Biochemist: The target is an enoyl-CoA hydratase/carnithine racemase from Pseudomonadota: MDVHFTADIQHKVLHLRFGQAGVRNLMDDRWFNTLEAHLAEADQNPEVRVVLISAAGDAFCSGANLKGIQPSLLTDDYAQSALARLLRRLTTFGKPLVAAVHGLAIGGGTTLLLHCDFVYAAEGTRFQMPFTKLGLVPEFGSSYWIPLNAGMRLASELVLLGEPFDAATALRAGLVTSVEPAAGLMERAQRTADTLAQMAPGPLRRSKHLLRQGHQAALEAALEREGQALQESLRSPELAEAVSAFLAKRAPDFSRF

The starting design is a 63-residue minibinder: GKSSEERLEEYKKILKQAKEVFKESEEEYDENPDDPEIMHLFYFDAEFFPAVLLYLRVLLKRR

The two are predicted to dock like this:
Amino acid sequence: MDVHFTADIQHKVLHLRFGQAGVRNLMDDRWFNTLEAHLAEADQNPEVRVVLISAAGDAFCSGANLKGIQPSLLTDDYAQSALARLLRRLTTFGKPLVAAVHGLAIGGGTTLLLHCDFVYAAEGTRFQMPFTKLGLVPEFGSSYWIPLNAGMRLASELVLLGEPFDAATALRAGLVTSVEPAAGLMERAQRTADTLAQMAPGPLRRSKHLLRQGHQAALEAALEREGQALQESLRSPELAEAVSAFLAKRAPDFSRF
Amino acid sequence: GKSSEERLEEYKKILKQAKEVFKESEEEYDENPDDPEIMHLFYFDAEFFPAVLLYLRVLLKRR
């Protein structure tokens, strides 16, 4: 309700656009719930054949919105969290999902893209999966998808070091379908969405399912292992140090561990 | 160990500190909207906030 999503249907493409001018694209439970609800409605709406996701503003998506404190992280079972519901929606969504990415995608903003069928990135877009720097572990099935798509050497670089990487690297990693000039990003993504919207919807849904079905068991196992690793990290002295350093605006010191 | 009231007070203190750090990062970005390094740092700090919340969850559940 206080999350700004523009939803517009033209030629059977639902365009979901995050944010608005002057607003930073930060995630919280309301953001997760709103996106999940739009996808749930789109999956059942005969006037929607394809969903196109993009963002307004300087960055695609990142981080927590401080005004939208996430109660599911504080008190609730993860399985009932807004984040978990969105993930289940993304993994079961039957229609093509196209993303146009610009500016910056960090953490959940990067790993969300693993669940899109097509991802177009503007030249100059930066990505980061900084989980280890935060004292945490990979999320959203990235421990499965990244090495599968990129190979173990590049996956180790992107995930273990957790440093920012550019659109060309994201393309090599299989995170991005293609890199576009910034001025042509939306036209390229729209063209793909329009093409898909004109195709036979039954065969598309069934074909998307076949492409993903073979990975379902492995992905579910990876999500379980990620959850277990997270629980270990939550109890670790490394997370306490990472938090302490963040609060003190200093570099963390892990030399004692 | 610590009482439920003591753990809640520690939680509130840490949460307040985290909000202050994030607000300072946001103000720096507001003051330097064309600096890509400052923009990146703001969004990186914002990503850190879920880690703080997860840590605070553990803190509240300690005995």
């Amino acid at each position: 309700m206080d999350v700004h999503f523009t939803a517009d249907i033209q030629h059977k493409v639902l365009h979901l656009r995050f944010g608005q001018a002057g607003v930073r694209n930060l995630m919280d439970d309301r953001w997760f719930n709103t996106l999940e609800a739009h996808l749930a409605e789109a999956d059942q709406n005969p006037e929607v054949r394809v969903v196109l996701i993009s963002a307004a503003g300087d960055a695609f998506c990142s981080g927590a919105n401080l005004k939208g404190i996430q109660p599911s992280l504080l008190t609730d079972d993860y399985a009932q969290s807004a984040l978990a519901r969105l993930l289940r929606r993304l993994t079961t969504f039957g229609k093509p999902l196209v993303a146009a990415v610009h500016g910056l995608a960090i953490g959940g903003g990067t790993t969300l893209l693993l669940h899109c069928d097509f991802v177009y990135a503007a030249e100059g877009t930066r990505f980061q999966m900084p989980f280890t720097k935060l004292g945490l572990v990979p999320e959203f099935g990235s421990s499965y998808w990244i090495p599968l798509n990129a190979g173990m050497r590049l996956a180790s670089e992107l995930v273990l070091l957790g440093e920012p990487f550019d659109a060309a690297t994201a393309l090599r990693a299989g995170l991005v379908t293609s890199v576009e000039p910034a001025a042509g990003l939306m036209e390229r993504a729209q063209r793909t969405a329009d093409t898909l919207a004109q195709m036979a919807p039954g065969p598309l849904r069934r074909s998307k399912h076949l492409l993903r079905q073979g990975h379902q068991a492995a992905l579910e196992a990876a999500l379980e292992r990620e959850g277990q690793a997270l629980q270990e990290s939550l109890r670790s002295p490394e997370l306490a140090e990472a938090v302490s350093a963040f609060l003190a605006k200093r570099a963390p010191d892990f030399s004692r561990f | 160990g610590k009482s439920s009231e003591e753990r809640l007070e520690e939680y509130k203190k840490i949460l307040k500190q985290a909000k202050e750090v994030f607000k300072e990062s946001e103000e720096e970005y507001d003051e330097n909207p064309d600096d890509p390094e400052i923009m990146h740092l703001f969004y990186f700090d914002a990503e850190f906030f879920p880690a703080v919340l997860l840590y605070l969850r553990v803190l509240l559940k300690r005995r």

Where does it sit?

Structural biologist: Its second helix runs across the target's S62–L66 loop, the strand residues L104 and I106, and a nonpolar surface including L134, V243 and F246. Its first helix reaches target R24, L247 and K249. All structures and binding outcomes here are computed predictions, not measurements.

Biochemist: Suppose the binder gets D30Q. Is that an upgrade?

Structural biologist: No, the prediction is more of a wash. Glutamine gives up the salt bridge to target R24 and only grazes it, so that bridge seems dispensable. The starting design remains the incumbent, the best so far and the base for the next variant.

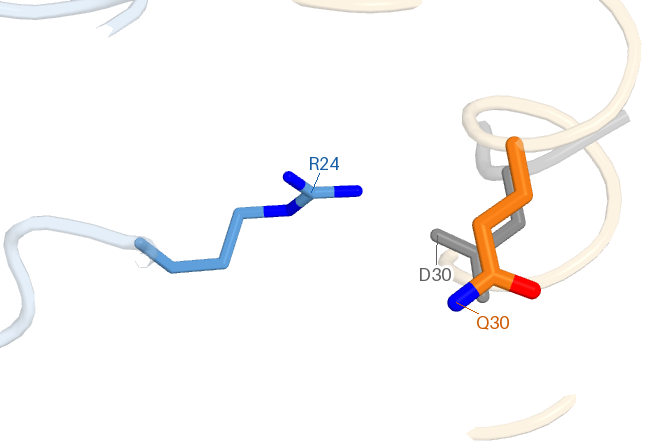
D30Q beside target R24, with the old side chain gray, the new one orange and target residues blue. The close-ups each come from a single predicted structure, whose polar contacts are dashed; the discussion ignores those that don't recur across predictions.

Biochemist: Up, down or flat: binding after E26R?

Structural biologist: Flat, as modelled. A salt bridge to target R24 becomes a pairing of positive charges. The contacts don't explain why that is tolerated.

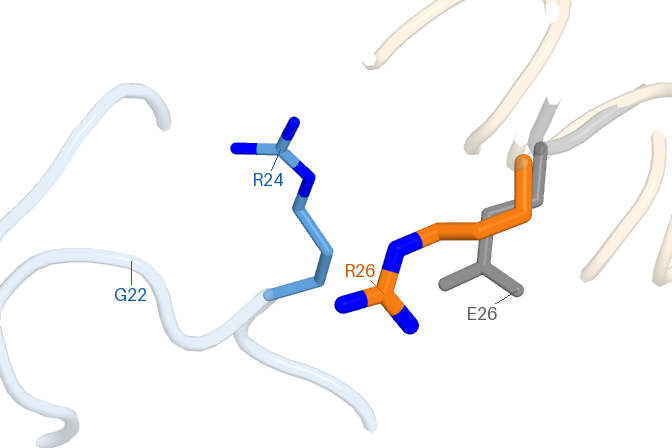
E26R with target G22 and R24.

Biochemist: Claim: F48Y and the incumbent bind about equally. True or false?

Structural biologist: True, in the prediction. Either ring rests against target L134, A242 and F246, and the hydroxyl gains no evident partner.

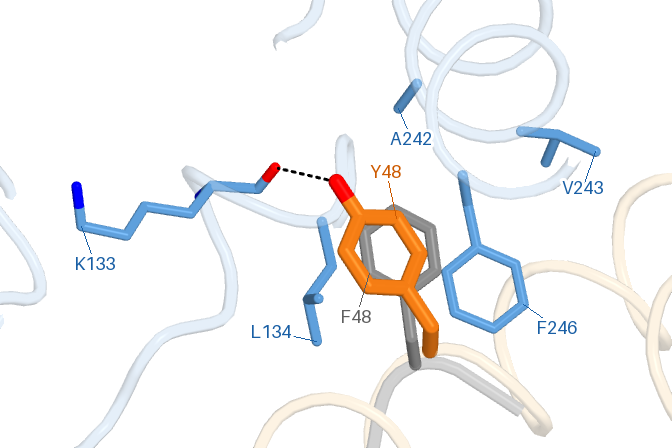
F48Y with target L134, A242 and F246.

Biochemist: What would you expect D30S/Y55D to do to binding?

Structural biologist: Probably weaken it greatly. Serine trades the salt bridge to target R24 for a hydrogen bond. Binder Y55 covers target L239, A240 and V243, whereas aspartate loses A240 and puts charge on a nonpolar patch. Since D30Q is tolerated, I suspect Y55D, though it isn't isolated.

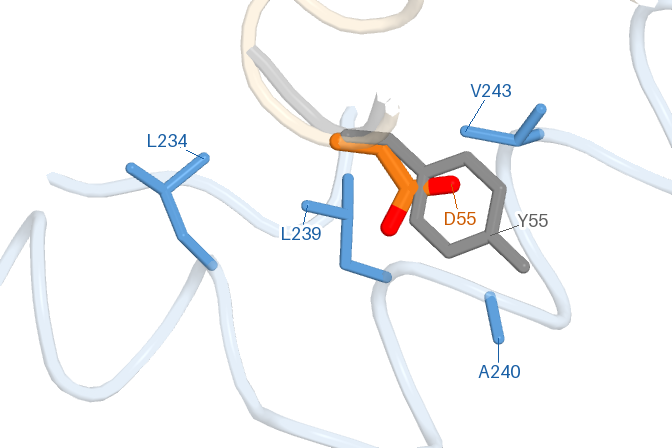
Y55D with target L239, A240 and V243.

Biochemist: Would swapping in V52Y be an upgrade?

Structural biologist: No, a predicted downgrade. Valine touches target V243 and F246, while tyrosine keeps only V243. Binder R62 also ends up near the like-charged target R235. The ring may be too bulky to seat here.

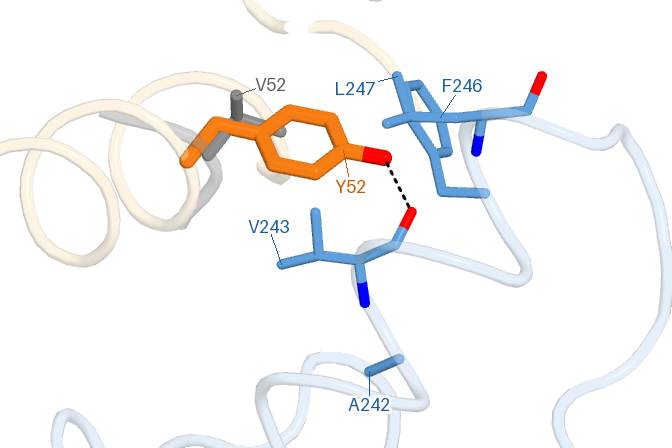
V52Y with target V243 and F246.

Biochemist: Up, down or flat after F22Y/Y55H?

Structural biologist: Predicted flat. Binder residue 22 shifts from target L66 to L26 and K67, while histidine keeps tyrosine's contacts with target L239, A240 and V243. A smaller ring apparently can cover that patch.

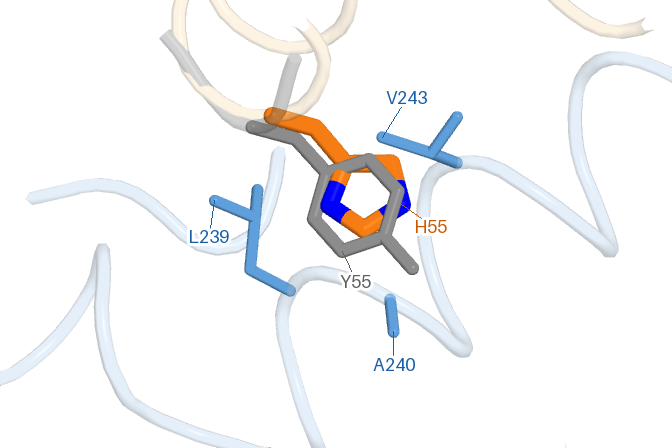
Y55H with target L239, A240 and V243.

Biochemist: True or false: Y55F binds about as well as the incumbent?

Structural biologist: True, as computed. Phenylalanine lies on the same target trio, L239, A240 and V243, suggesting that the ring matters more than its hydroxyl.

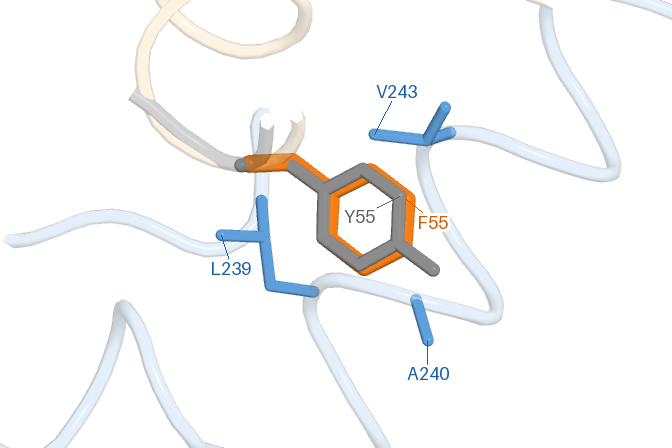
Y55F with target L239, A240 and V243.

Biochemist: What should A18R do to binding, if anything?

Structural biologist: Probably weaken it. Alanine just brushes target L247, and arginine adds only a glancing contact with L66. Binder Y43 loses its backbone hydrogen bond to target S62, but so do some neutral variants, so the contacts leave the cause unclear.

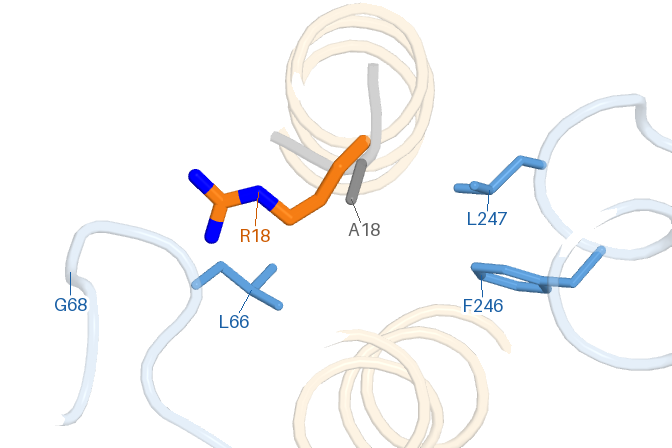
A18R with target L66, F246 and L247.

Biochemist: Suppose E26Y goes in. An upgrade?

Structural biologist: No, a predicted wash. Tyrosine lies against target R24 in place of the salt bridge. With glutamate, arginine and tyrosine faring alike, this position looks permissive.

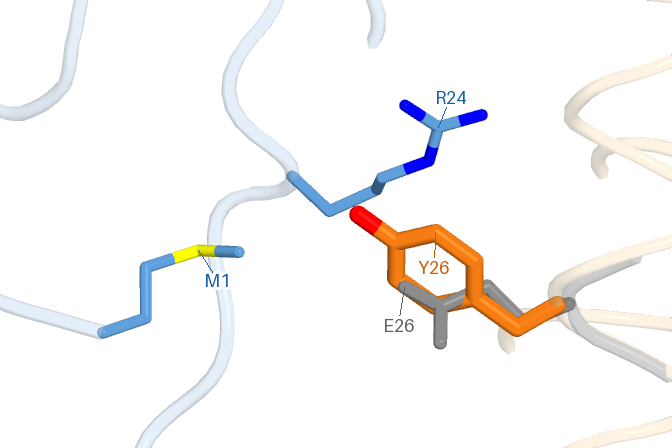
E26Y with target M1 and R24.

Biochemist: Binding after F42E/F44E: up, down or flat?

Structural biologist: Far down in the prediction, with no reliable placement of the binder. In the incumbent, F42 leans on target R24, and F44 on target Q128, P130, K133 and L134. Carboxylates presumably cannot replace that aromatic packing despite the positive charges nearby, but the blame can't be divided.

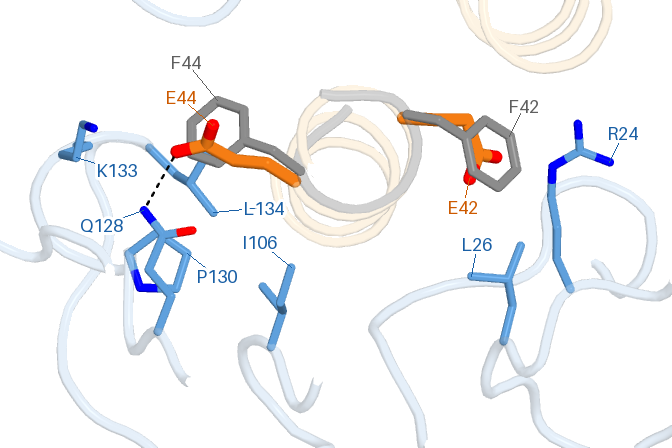
F42E/F44E with target R24, P130, K133 and L134.

Biochemist: Claim: A51I leaves binding about the same. True?

Structural biologist: True, as modelled. Isoleucine keeps alanine's contact with target L136 and adds L134. There seems to be room, but little reward for filling it.

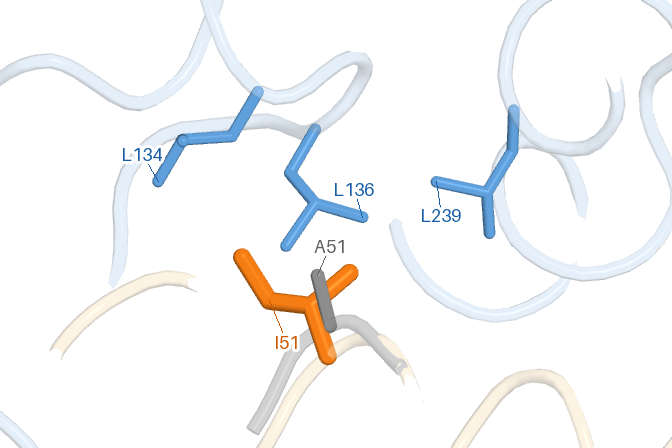
A51I with target L134 and L136.

Biochemist: What do you expect from F42L/F49N?

Structural biologist: Probably much weaker binding, and the bound arrangement is too uncertain to read. The substitutions remove the rings lying on target R24 and on A64 and L66. Both variants without a clear pose alter binder F42, but neither changes it alone, so losing F49 could matter as much.

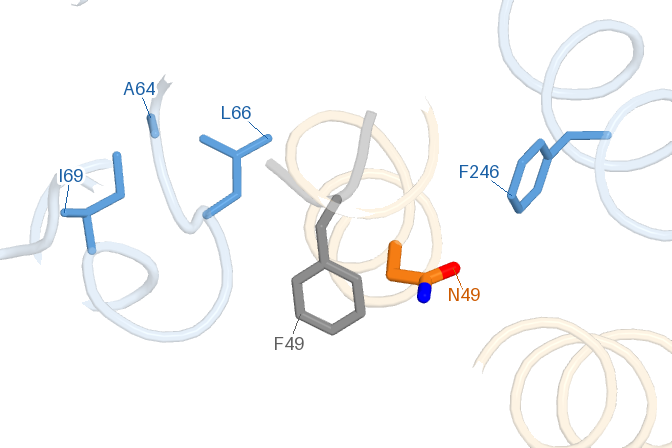
F49N with target A64, L66 and F246.

Biochemist: Suppose someone swaps in D45Q/P50E. Is that an upgrade?

Structural biologist: Yes, a predicted upgrade, and it becomes the incumbent. Binder residue 45 stays against target F246. Proline 50 touches target A64, whereas glutamate sits near target E139, a seemingly unfavorable pairing. Elsewhere, binder F49 gains target F246 and binder F22 gains L26 and K67, though binder V21 loses F246. Removing a proline may relax the helix, or a neutral amide may suit F246 better; neither substitution can take the credit alone.

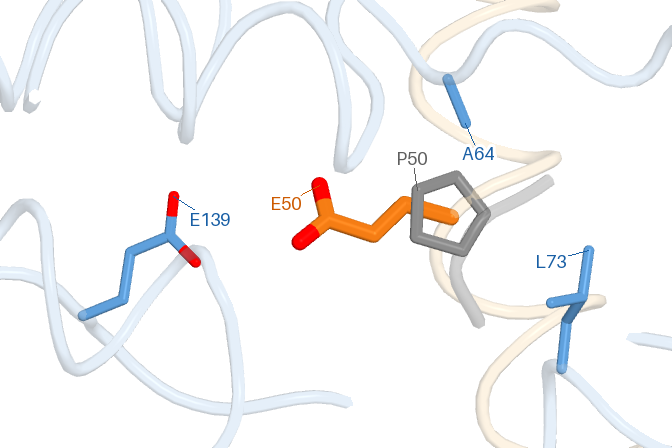
P50E with target A64, L73 and E139.

Biochemist: On that background, is A46S/L56R up, down or flat?

Structural biologist: Down, by prediction. Serine still touches target G63 but loses alanine's backbone-to-backbone hydrogen bond with target A64. Arginine, like leucine, meets target L74, now bringing charge to a greasy contact. Either could be responsible, and neither is kept.

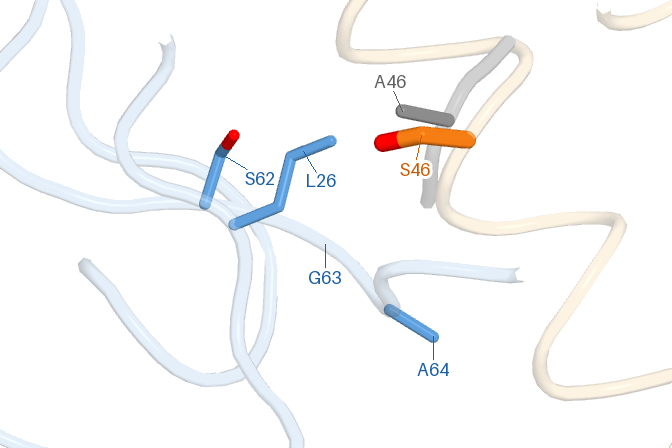
A46S with target G63 and A64.

Biochemist: Claim: Q17D/V52I and the incumbent bind about equally. True or false?

Structural biologist: True, as predicted, so the incumbent stays. Binder residue 17 still meets target L247, and isoleucine holds both V243 and F246 on the target. A branched aliphatic side chain seems to fit at 52 better than tyrosine does.

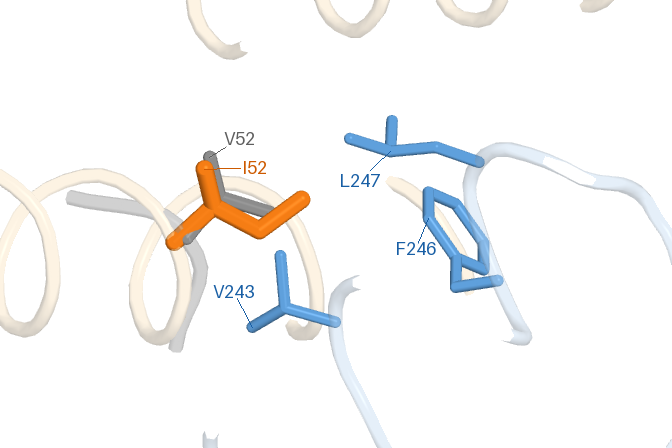
V52I with target V243, F246 and L247.

Biochemist: What would F48R do to the strength of binding?

Structural biologist: Probably strengthen it greatly, making this the new incumbent. Arginine gives up target A242 but keeps L134 and F246, and hydrogen-bonds to the backbone of target R250. Binder Q17 gains a hydrogen bond to the target's L247 backbone, and binder A18 and V21 settle on F246, although binder F22 and E26 lose some contacts. Arginine's long stem plausibly preserves the packing while its tip makes a bond that neither phenylalanine nor tyrosine does.

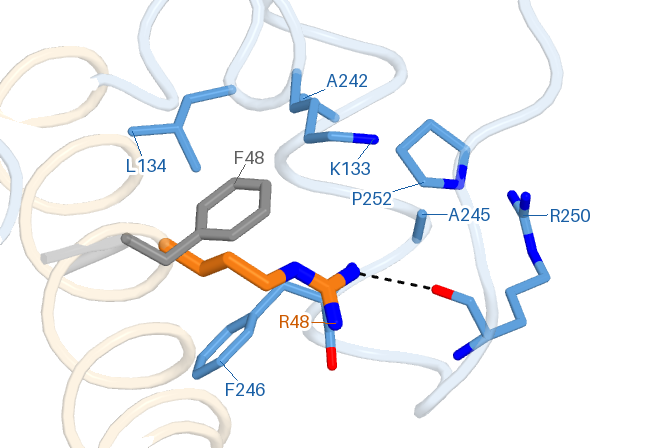
F48R with target L134, F246 and R250.

Biochemist: Which design comes out best overall?

Structural biologist: The one carrying D45Q/F48R/P50E, predicted to bind far better than the start: GKSSEERLEEYKKILKQAKEVFKESEEEYDENPDDPEIMHLFYFQAERFEAVLLYLRVLLKRR

Its interface is modelled with confidence. Here binder E50 lies against target A64 and N65 and hydrogen-bonds to the N65 backbone.

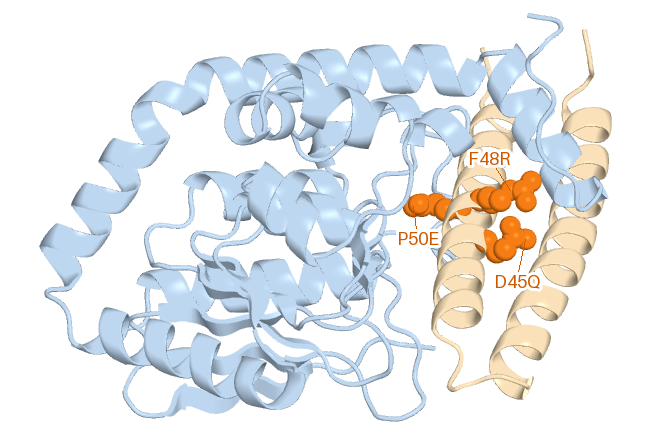
The whole final complex, target pale blue and binder pale orange, with the D45Q/F48R/P50E side chains as orange spheres.

Biochemist: So what does this target want from a binder?

Structural biologist: The predictions favor a helix combining nonpolar packing with hydrogen bonds to the target's backbone. The clearest preference is arginine at binder position 48, reaching past target L134 and F246 to R250. Binder Q45 and E50 are favored as a pair. Binder H40, Y43 and E47 are well embedded around target S62, L104 and I106, though no variant tests them.

The predictions also favor keeping the binder's phenylalanines at 42, 44 and 49, a ring at 55, and A46 with L56, although the losses there all come from paired substitutions. Position 52 suits valine or isoleucine, while the salt bridges from 26 and 30 to target R24 each look optional. They argue against arginine at 18, tyrosine at 52 and, most likely, carboxylates in place of the interface rings.